Biochemist: The target is a DUF7674 domain-containing protein from Filimonas, possibly just one domain of it, and the binder is a 91-residue minibinder.

Target sequence: MNQYEVPALIAERIPELRDEIIEQPQPCNVNNAVHILANYTQKMCNAHDLLSIQKCMKLADRIYTRGNAAVQNAVVNVFVYSFSAFRLTCNKVEWRLLQAKMPINLYSAYVQQVLKSGI

Starting binder: SIDEMFDLAFALGQNISNIAGAKYTKKLDFLEKQIENKVIEYEEFKRKIEEIENELDEEEEEEPEEFIEQMRKLLKLLKEALEKIEKEAKQ

Backbone model:
């Protein structure tokens, strides 16, 4: 899966985001598309909708595992990098549940980012 | 914060237990209890992690390659988290 296929996949899997993706300058930048997904995930965190958060994590993992290097970098640098903000808007119980069910490739990337930041 | 690092280490231990199955569960359960209680025997903890890593090396041909790779990655991250916790505890 190349960087040009990611916006269409997000719009297909989360139809609520279709209009926002279409409004992007074309062709839609993969970083912008992943940012739209991260913002949607943040909204689900704010609403404490654990099922929707988990669906977003699964979609991001699918994009990562099937993506080329450019796509994988976008997922890590934009989506995984947003986990610190997701954590702050979840309570402690919610975040523990999310971490326990988080796709391993995403969680490994998150842990590496936290350890490198000196936190 | 050191509390955040303990939470991270605990979640790492649980993720490892989820994929490891019964073979490694007893060693991981002991380690997870130390992290949960925030009373860590660092040398013993590091040694037990190394024991698990050595067992993975012995089983590399018998287990799926993805499982071995995931276990090694998570165990390495757990060791790094513990080293940071130990360093902050000495300050």
């Amino acid at each position: 899966m190349n960087q040009y296929e990611v916006p269409a996949l997000i719009a297909e899997r989360i139809p609520e985001l279709r209009d926002e993706i279409i409004e992007q300058p074309q062709p839609c930048n993969v970083n912008n598309a992943v940012h739209i997904l991260a913002n949607y995930t943040q909204k689900m965190c704010n609403a404490h909708d654990l099922l929707s958060i988990q669906k977003c994590m699964k979609l991001a993992d699918r994009i990562y595992t099937r993506g080329n290097a450019a796509v994988q970098n976008a997922v890590v640098n934009v989506f995984v990098y947003s986990f610190s903000a997701f954590r702050l808007t979840c309570n402690k119980v919610e975040w523990r549940l999310l971490q326990a069910k988080m796709p391993i490739n995403l969680y490994s990337a998150y842990v590496q980012q936290v350890l490198k930041s000196g936190i | 914060s050191i509390d955040e690092m303990f939470d991270l280490a605990f979640a790492l231990g649980q993720n490892i237990s989820n994929i490891a199955g019964a073979k490694y569960t007893k060693k991981l359960d002991f380690l997870e209890k130390q992290i949960e209680n925030k009373v860590i025997e660092y040398e013993e903890f590091k040694r037990k992690i190394e024991e698990i890593e050595n067992e993975l090396d012995e089983e590399e041909e018998e287990e799926p390659e993805e499982f071995i790779e995931q276990m090694r990655k998570l165990l390495k991250l757990l060791k790094e988290a513990l080293e940071k916790i130990e360093k902050e505890a000495k300050q």

Where do they meet?

Structural biologist: Binder helices 1 and 4 lie against a mostly helical stretch near the target's C-terminus. There the target offers hydrophobic Ile104, Tyr107, Val111, Val114 and Leu115, along with basic Arg87 and Lys92. Every structure and outcome here is a prediction, with no binding measurements behind it.

Biochemist: What does Asn15Ser do in binder helix 1?

Structural biologist: Asn15 hydrogen-bonds to the backbone of target Gln99 and rests against Tyr107. The mutation is computed to be unfavorable, and the complex cannot be modelled reliably. Serine may be too short to reach that backbone.

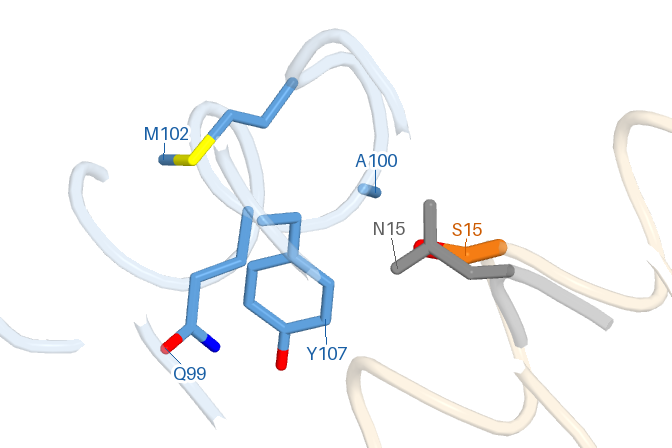
Asn15Ser near target Gln99, Met102 and Tyr107, with the old side chain gray, the new one orange and target residues blue. Dashes in these pictures mark polar contacts in a single prediction; the discussion ignores those that don't recur across predictions.

Biochemist: And Leu77Phe, in helix 4?

Structural biologist: Leu77 sits against target Ser108, Val111 and Gln112. The calculation disfavors this variant and finds no dependable placement for it. A rigid ring may not fit where the branched leucine does.

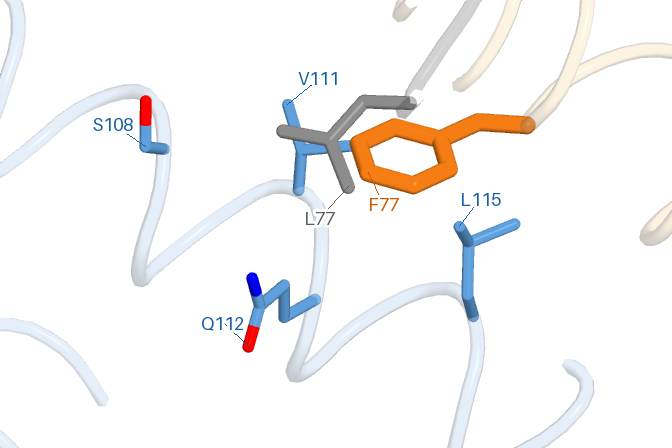
Leu77Phe beside target Ser108, Val111 and Gln112.

Biochemist: How does Leu12Asp fare?

Structural biologist: Leu12, in helix 1, contacts target Tyr107 and Val111. Aspartate is computed to be unfavorable, leaving the binding mode uncertain. Burying a charge against those side chains would probably be costly.

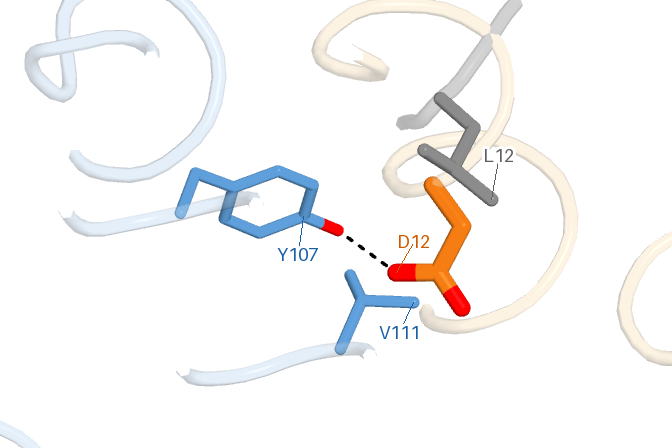
Leu12Asp with target Tyr107 and Val111.

Biochemist: What about Leu12Phe?

Structural biologist: This replaces the same leucine against target Tyr107 and Val111. It is disfavored by the calculation, again without a trustworthy complex. Phenylalanine is hydrophobic, so size and shape seem to matter here too.

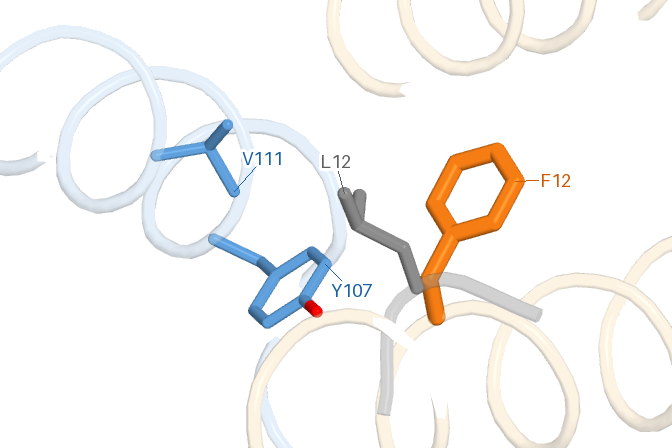
Leu12Phe with target Tyr107 and Val111.

Biochemist: What happens with Asp7Tyr?

Structural biologist: Asp7, in helix 1, forms a salt bridge with target Lys92. The variant is computed to be unfavorable, and its position on the target is unresolved. Losing a negative charge beside a basic patch is a plausible cause.

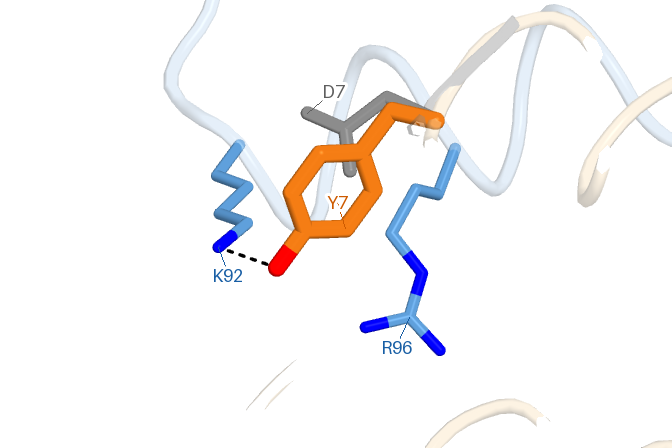
Asp7Tyr near target Lys92 and Arg96.

Biochemist: And Glu80Asn, in helix 4?

Structural biologist: Glu80 only grazes target Leu115. The calculation disfavors the mutation and yields no reliable arrangement. So faint a contact hardly explains that, though asparagine's low helix propensity might contribute.

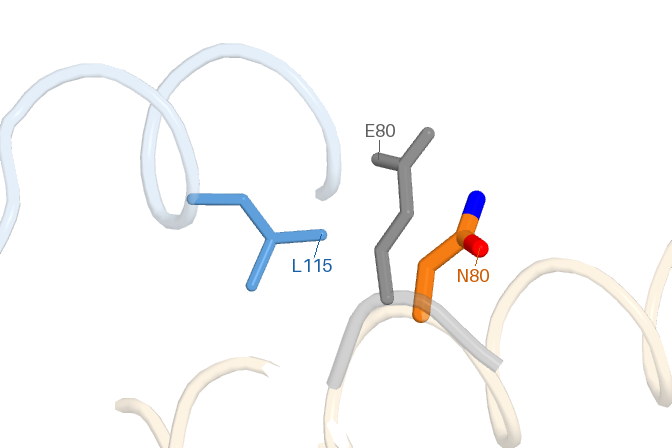
Glu80Asn next to target Leu115.

Biochemist: How about Lys73Arg?

Structural biologist: Lys73, in helix 4, leans on target Ser108. The change is computed to be roughly neutral. Arginine brushes target Asn105 and Ser108, and perhaps one long, positive side chain serves as well as another. The starting design remains the running best.

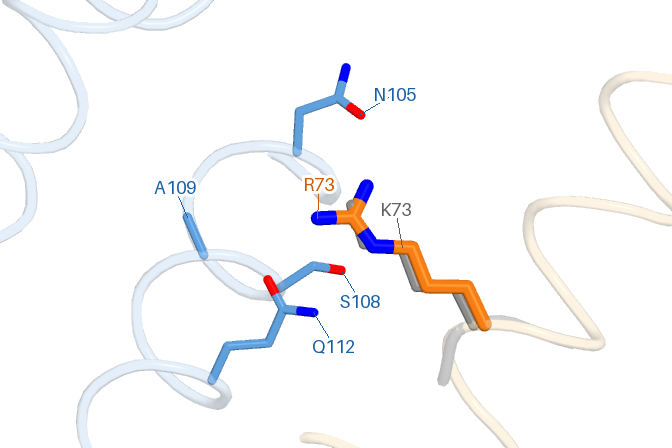
Lys73Arg near target Asn105 and Ser108.

Biochemist: What if Gln70Leu and Leu77Tyr come together?

Structural biologist: Both are in helix 4, where Gln70 lightly touches target Ile104 and Leu77 meets Ser108, Val111 and Gln112. The pair is disfavored by the calculation, with no convincing complex. A poorly fitting ring at 77 would echo the phenylalanine result, but the two effects cannot be separated.

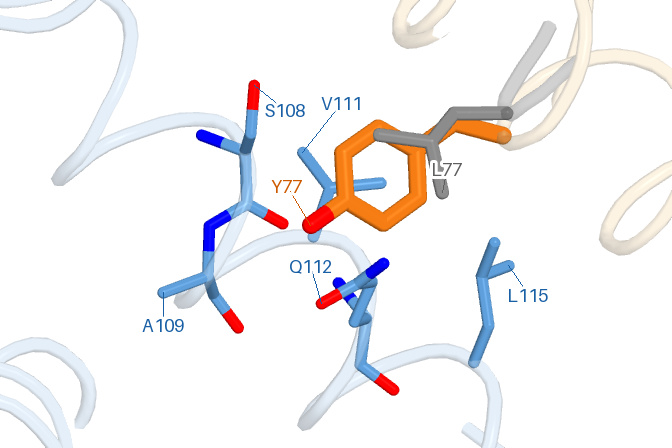
Leu77Tyr near target Ser108, Val111 and Gln112, with the variant overlaid on the earlier design's pose.

Biochemist: And Gln70Asn by itself?

Structural biologist: It shortens the glutamine that skims target Ile104. This is computed to be favorable and becomes the running best. Asn70 settles against Ile104, while binder Met5 loses contact with target Leu115. The shorter amide may fit more snugly beside the isoleucine.

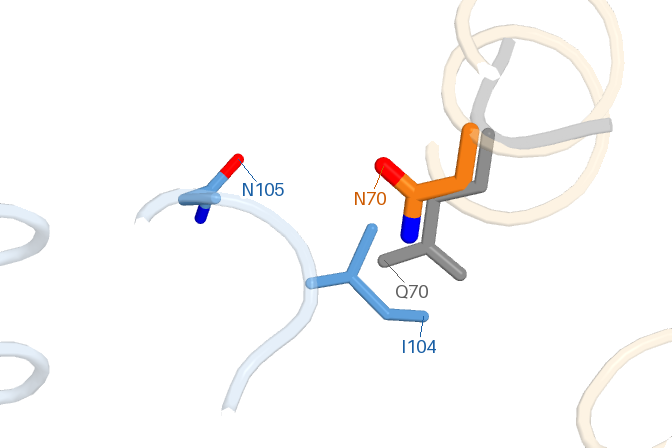
Gln70Asn beside target Ile104 and Asn105.

Biochemist: What does Leu8Ile do on that background?

Structural biologist: Leu8, in helix 1, now contacts target Val111, Val114 and Leu115. The calculation favors isoleucine, so it is carried forward. Ile8 keeps the valines but leaves Leu115, which binder Met5 regains, while binder Asn15 loses its contact with target Tyr107. The different branching may let the helix seat better on this hydrophobic surface.

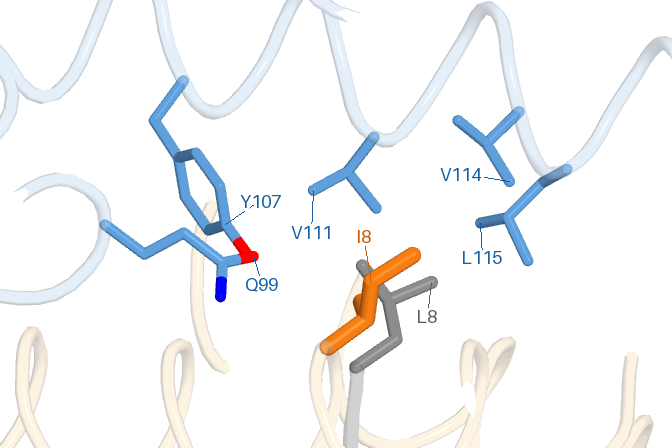
Leu8Ile among target Val111, Val114 and Leu115.

Biochemist: What about Glu80Gln?

Structural biologist: Glu80 still makes only glancing contact with target Leu115. The computed outcome is essentially unchanged, and the mutation is not kept. Gln80 lies more fully against Leu115, to no evident benefit. Given the asparagine result, length or helix propensity may matter more here than charge.

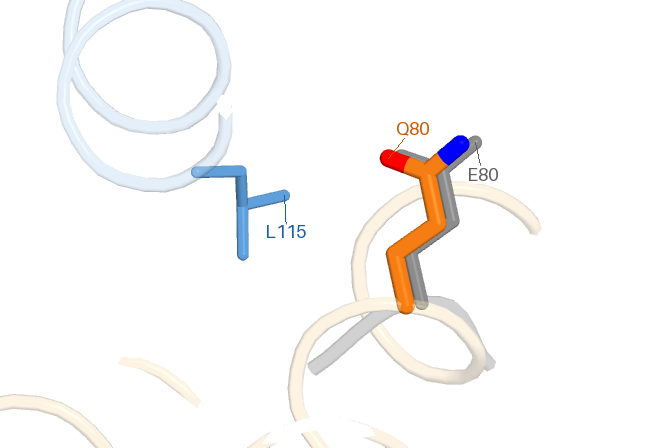
Glu80Gln next to target Leu115.

Biochemist: And Ser1Tyr, at the binder's N-terminus?

Structural biologist: Ser1 lies outside the helix and just reaches Ile119, the target's terminal residue. The variant is computed to be unfavorable, although Tyr1 does rest against Ile119. The contacts don't explain the loss; touching a potentially mobile chain end may simply be worth little.

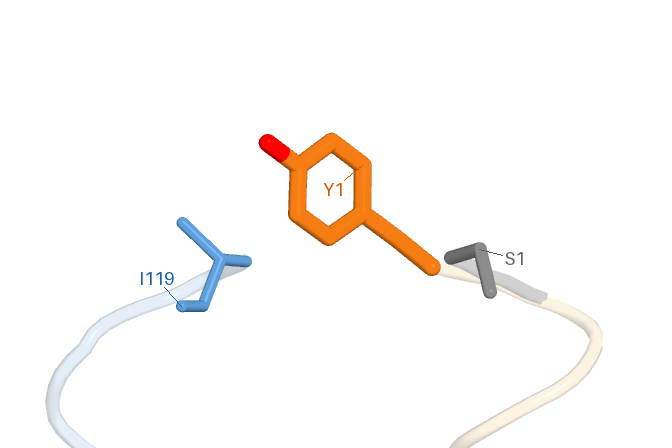
Ser1Tyr with target Ile119.

Biochemist: How does Leu12Arg come out?

Structural biologist: Leu12 still lies against target Tyr107 and Val111. Arginine is strongly disfavored by the calculation, and no credible placement emerges. It is both large and charged, so together with aspartate and phenylalanine it suggests a snug, nonpolar site suited to leucine.

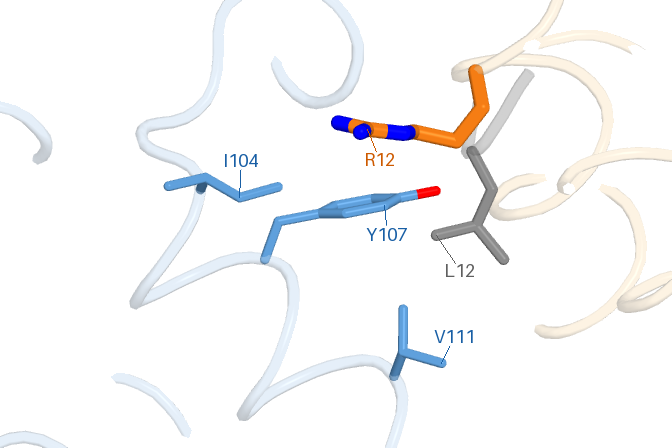
Leu12Arg near target Ile104, Tyr107 and Val111.

Biochemist: What about Met5Arg, in helix 1?

Structural biologist: Met5 covers target Leu115. The mutation is computed to be unfavorable. Arg5 instead hydrogen-bonds to the backbone of target Gly118 and Ile119. Binder Glu4 gains a hydrogen bond to target Ser84 and contact with Val114, and binder Asp7 pairs with target Arg87. These largely polar gains apparently fail to repay the lost hydrophobic contact.

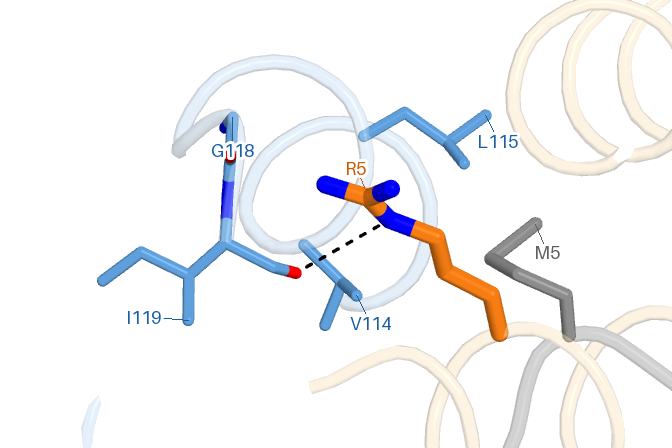
Met5Arg near target Leu115, Gly118 and Ile119.

Biochemist: And Asn15Gln combined with Glu62Asn?

Structural biologist: Asn15 hydrogen-bonds to the backbone of target Gln99, while Glu62, in helix 3, has no persistent target contact. The pair is favored by the calculation, and both enter the running best. Gln15 bonds to the backbone of target Met102 as well as Gln99; Asn62 makes no lasting contact either. Longer reach at 15 would fit the serine result, but neither mutation is tested alone, so the credit cannot be assigned.

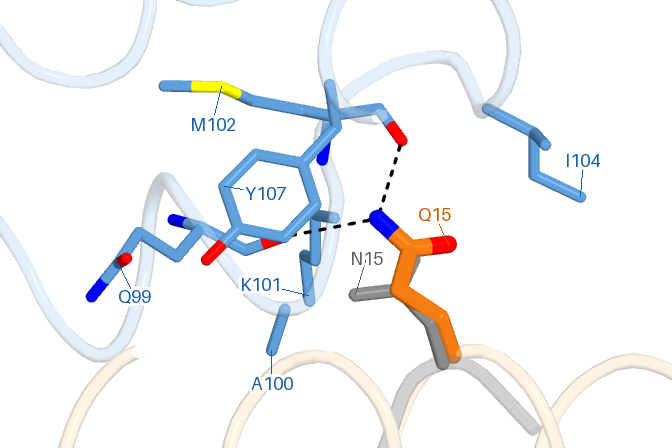
Asn15Gln near target Gln99 and Met102.

Biochemist: What does Glu4Trp do?

Structural biologist: Glu4, in helix 1, has a salt bridge with target Arg87 and a hydrogen bond to Tyr110. Tryptophan is computed to be favorable and is kept. Trp4 gives up those bonds to lie against Arg87 and Val114, and binder Asp7 gains a salt bridge with target Arg96. The indole probably buries more nonpolar surface, possibly with a cation–pi interaction with the arginine.

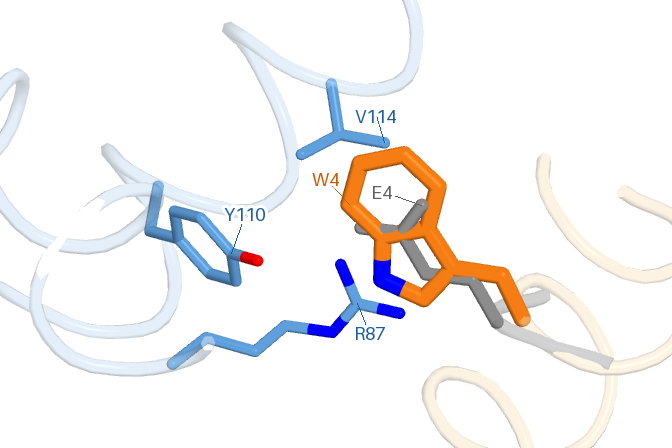
Glu4Trp among target Arg87, Tyr110 and Val114.

Biochemist: Which design comes out best overall?

Structural biologist: The one carrying Glu4Trp, Leu8Ile, Asn15Gln, Glu62Asn and Gln70Asn. It is computed to be far more favorable than the start, and its interface is predicted with confidence.

Final binder: SIDWMFDIAFALGQQISNIAGAKYTKKLDFLEKQIENKVIEYEEFKRKIEEIENELDEEEENEPEEFIENMRKLLKLLKEALEKIEKEAKQ

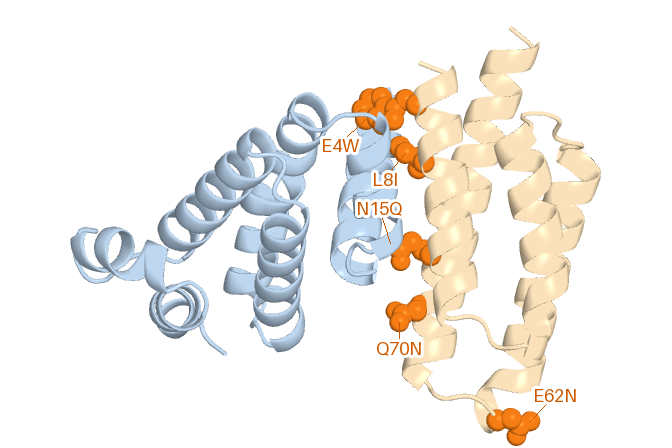
The whole final complex, with the target pale blue, the binder pale orange and side chains that differ from the start as orange spheres.

Biochemist: So what does this target want from a binder?

Structural biologist: The predictions favor a closely fitted hydrophobic center. Binder Met5, Ile8, Leu12 and Leu77 cover the target surface formed by Tyr107, Val111, Val114 and Leu115, and Trp4 extends that cover to Arg87. Binder Ile19 and Leu74, never varied here, join the short amide of Asn70 around target Ile104.

Around that center, they favor an acid at binder position 7 facing the target's basic residues, and an amide at 15 long enough to reach the backbone of target Gln99 and Met102. Position 73 accepts lysine or arginine, and position 80 glutamate or glutamine.

They disfavor charge at binder position 12, aromatic rings at 12 or 77, arginine at 5, tyrosine at 1 or 7, and shortening 15 to serine or 80 to asparagine. Extra contacts with the target's C-terminal tip bring no predicted benefit in these variants, so fit on the hydrophobic helix face appears to matter more.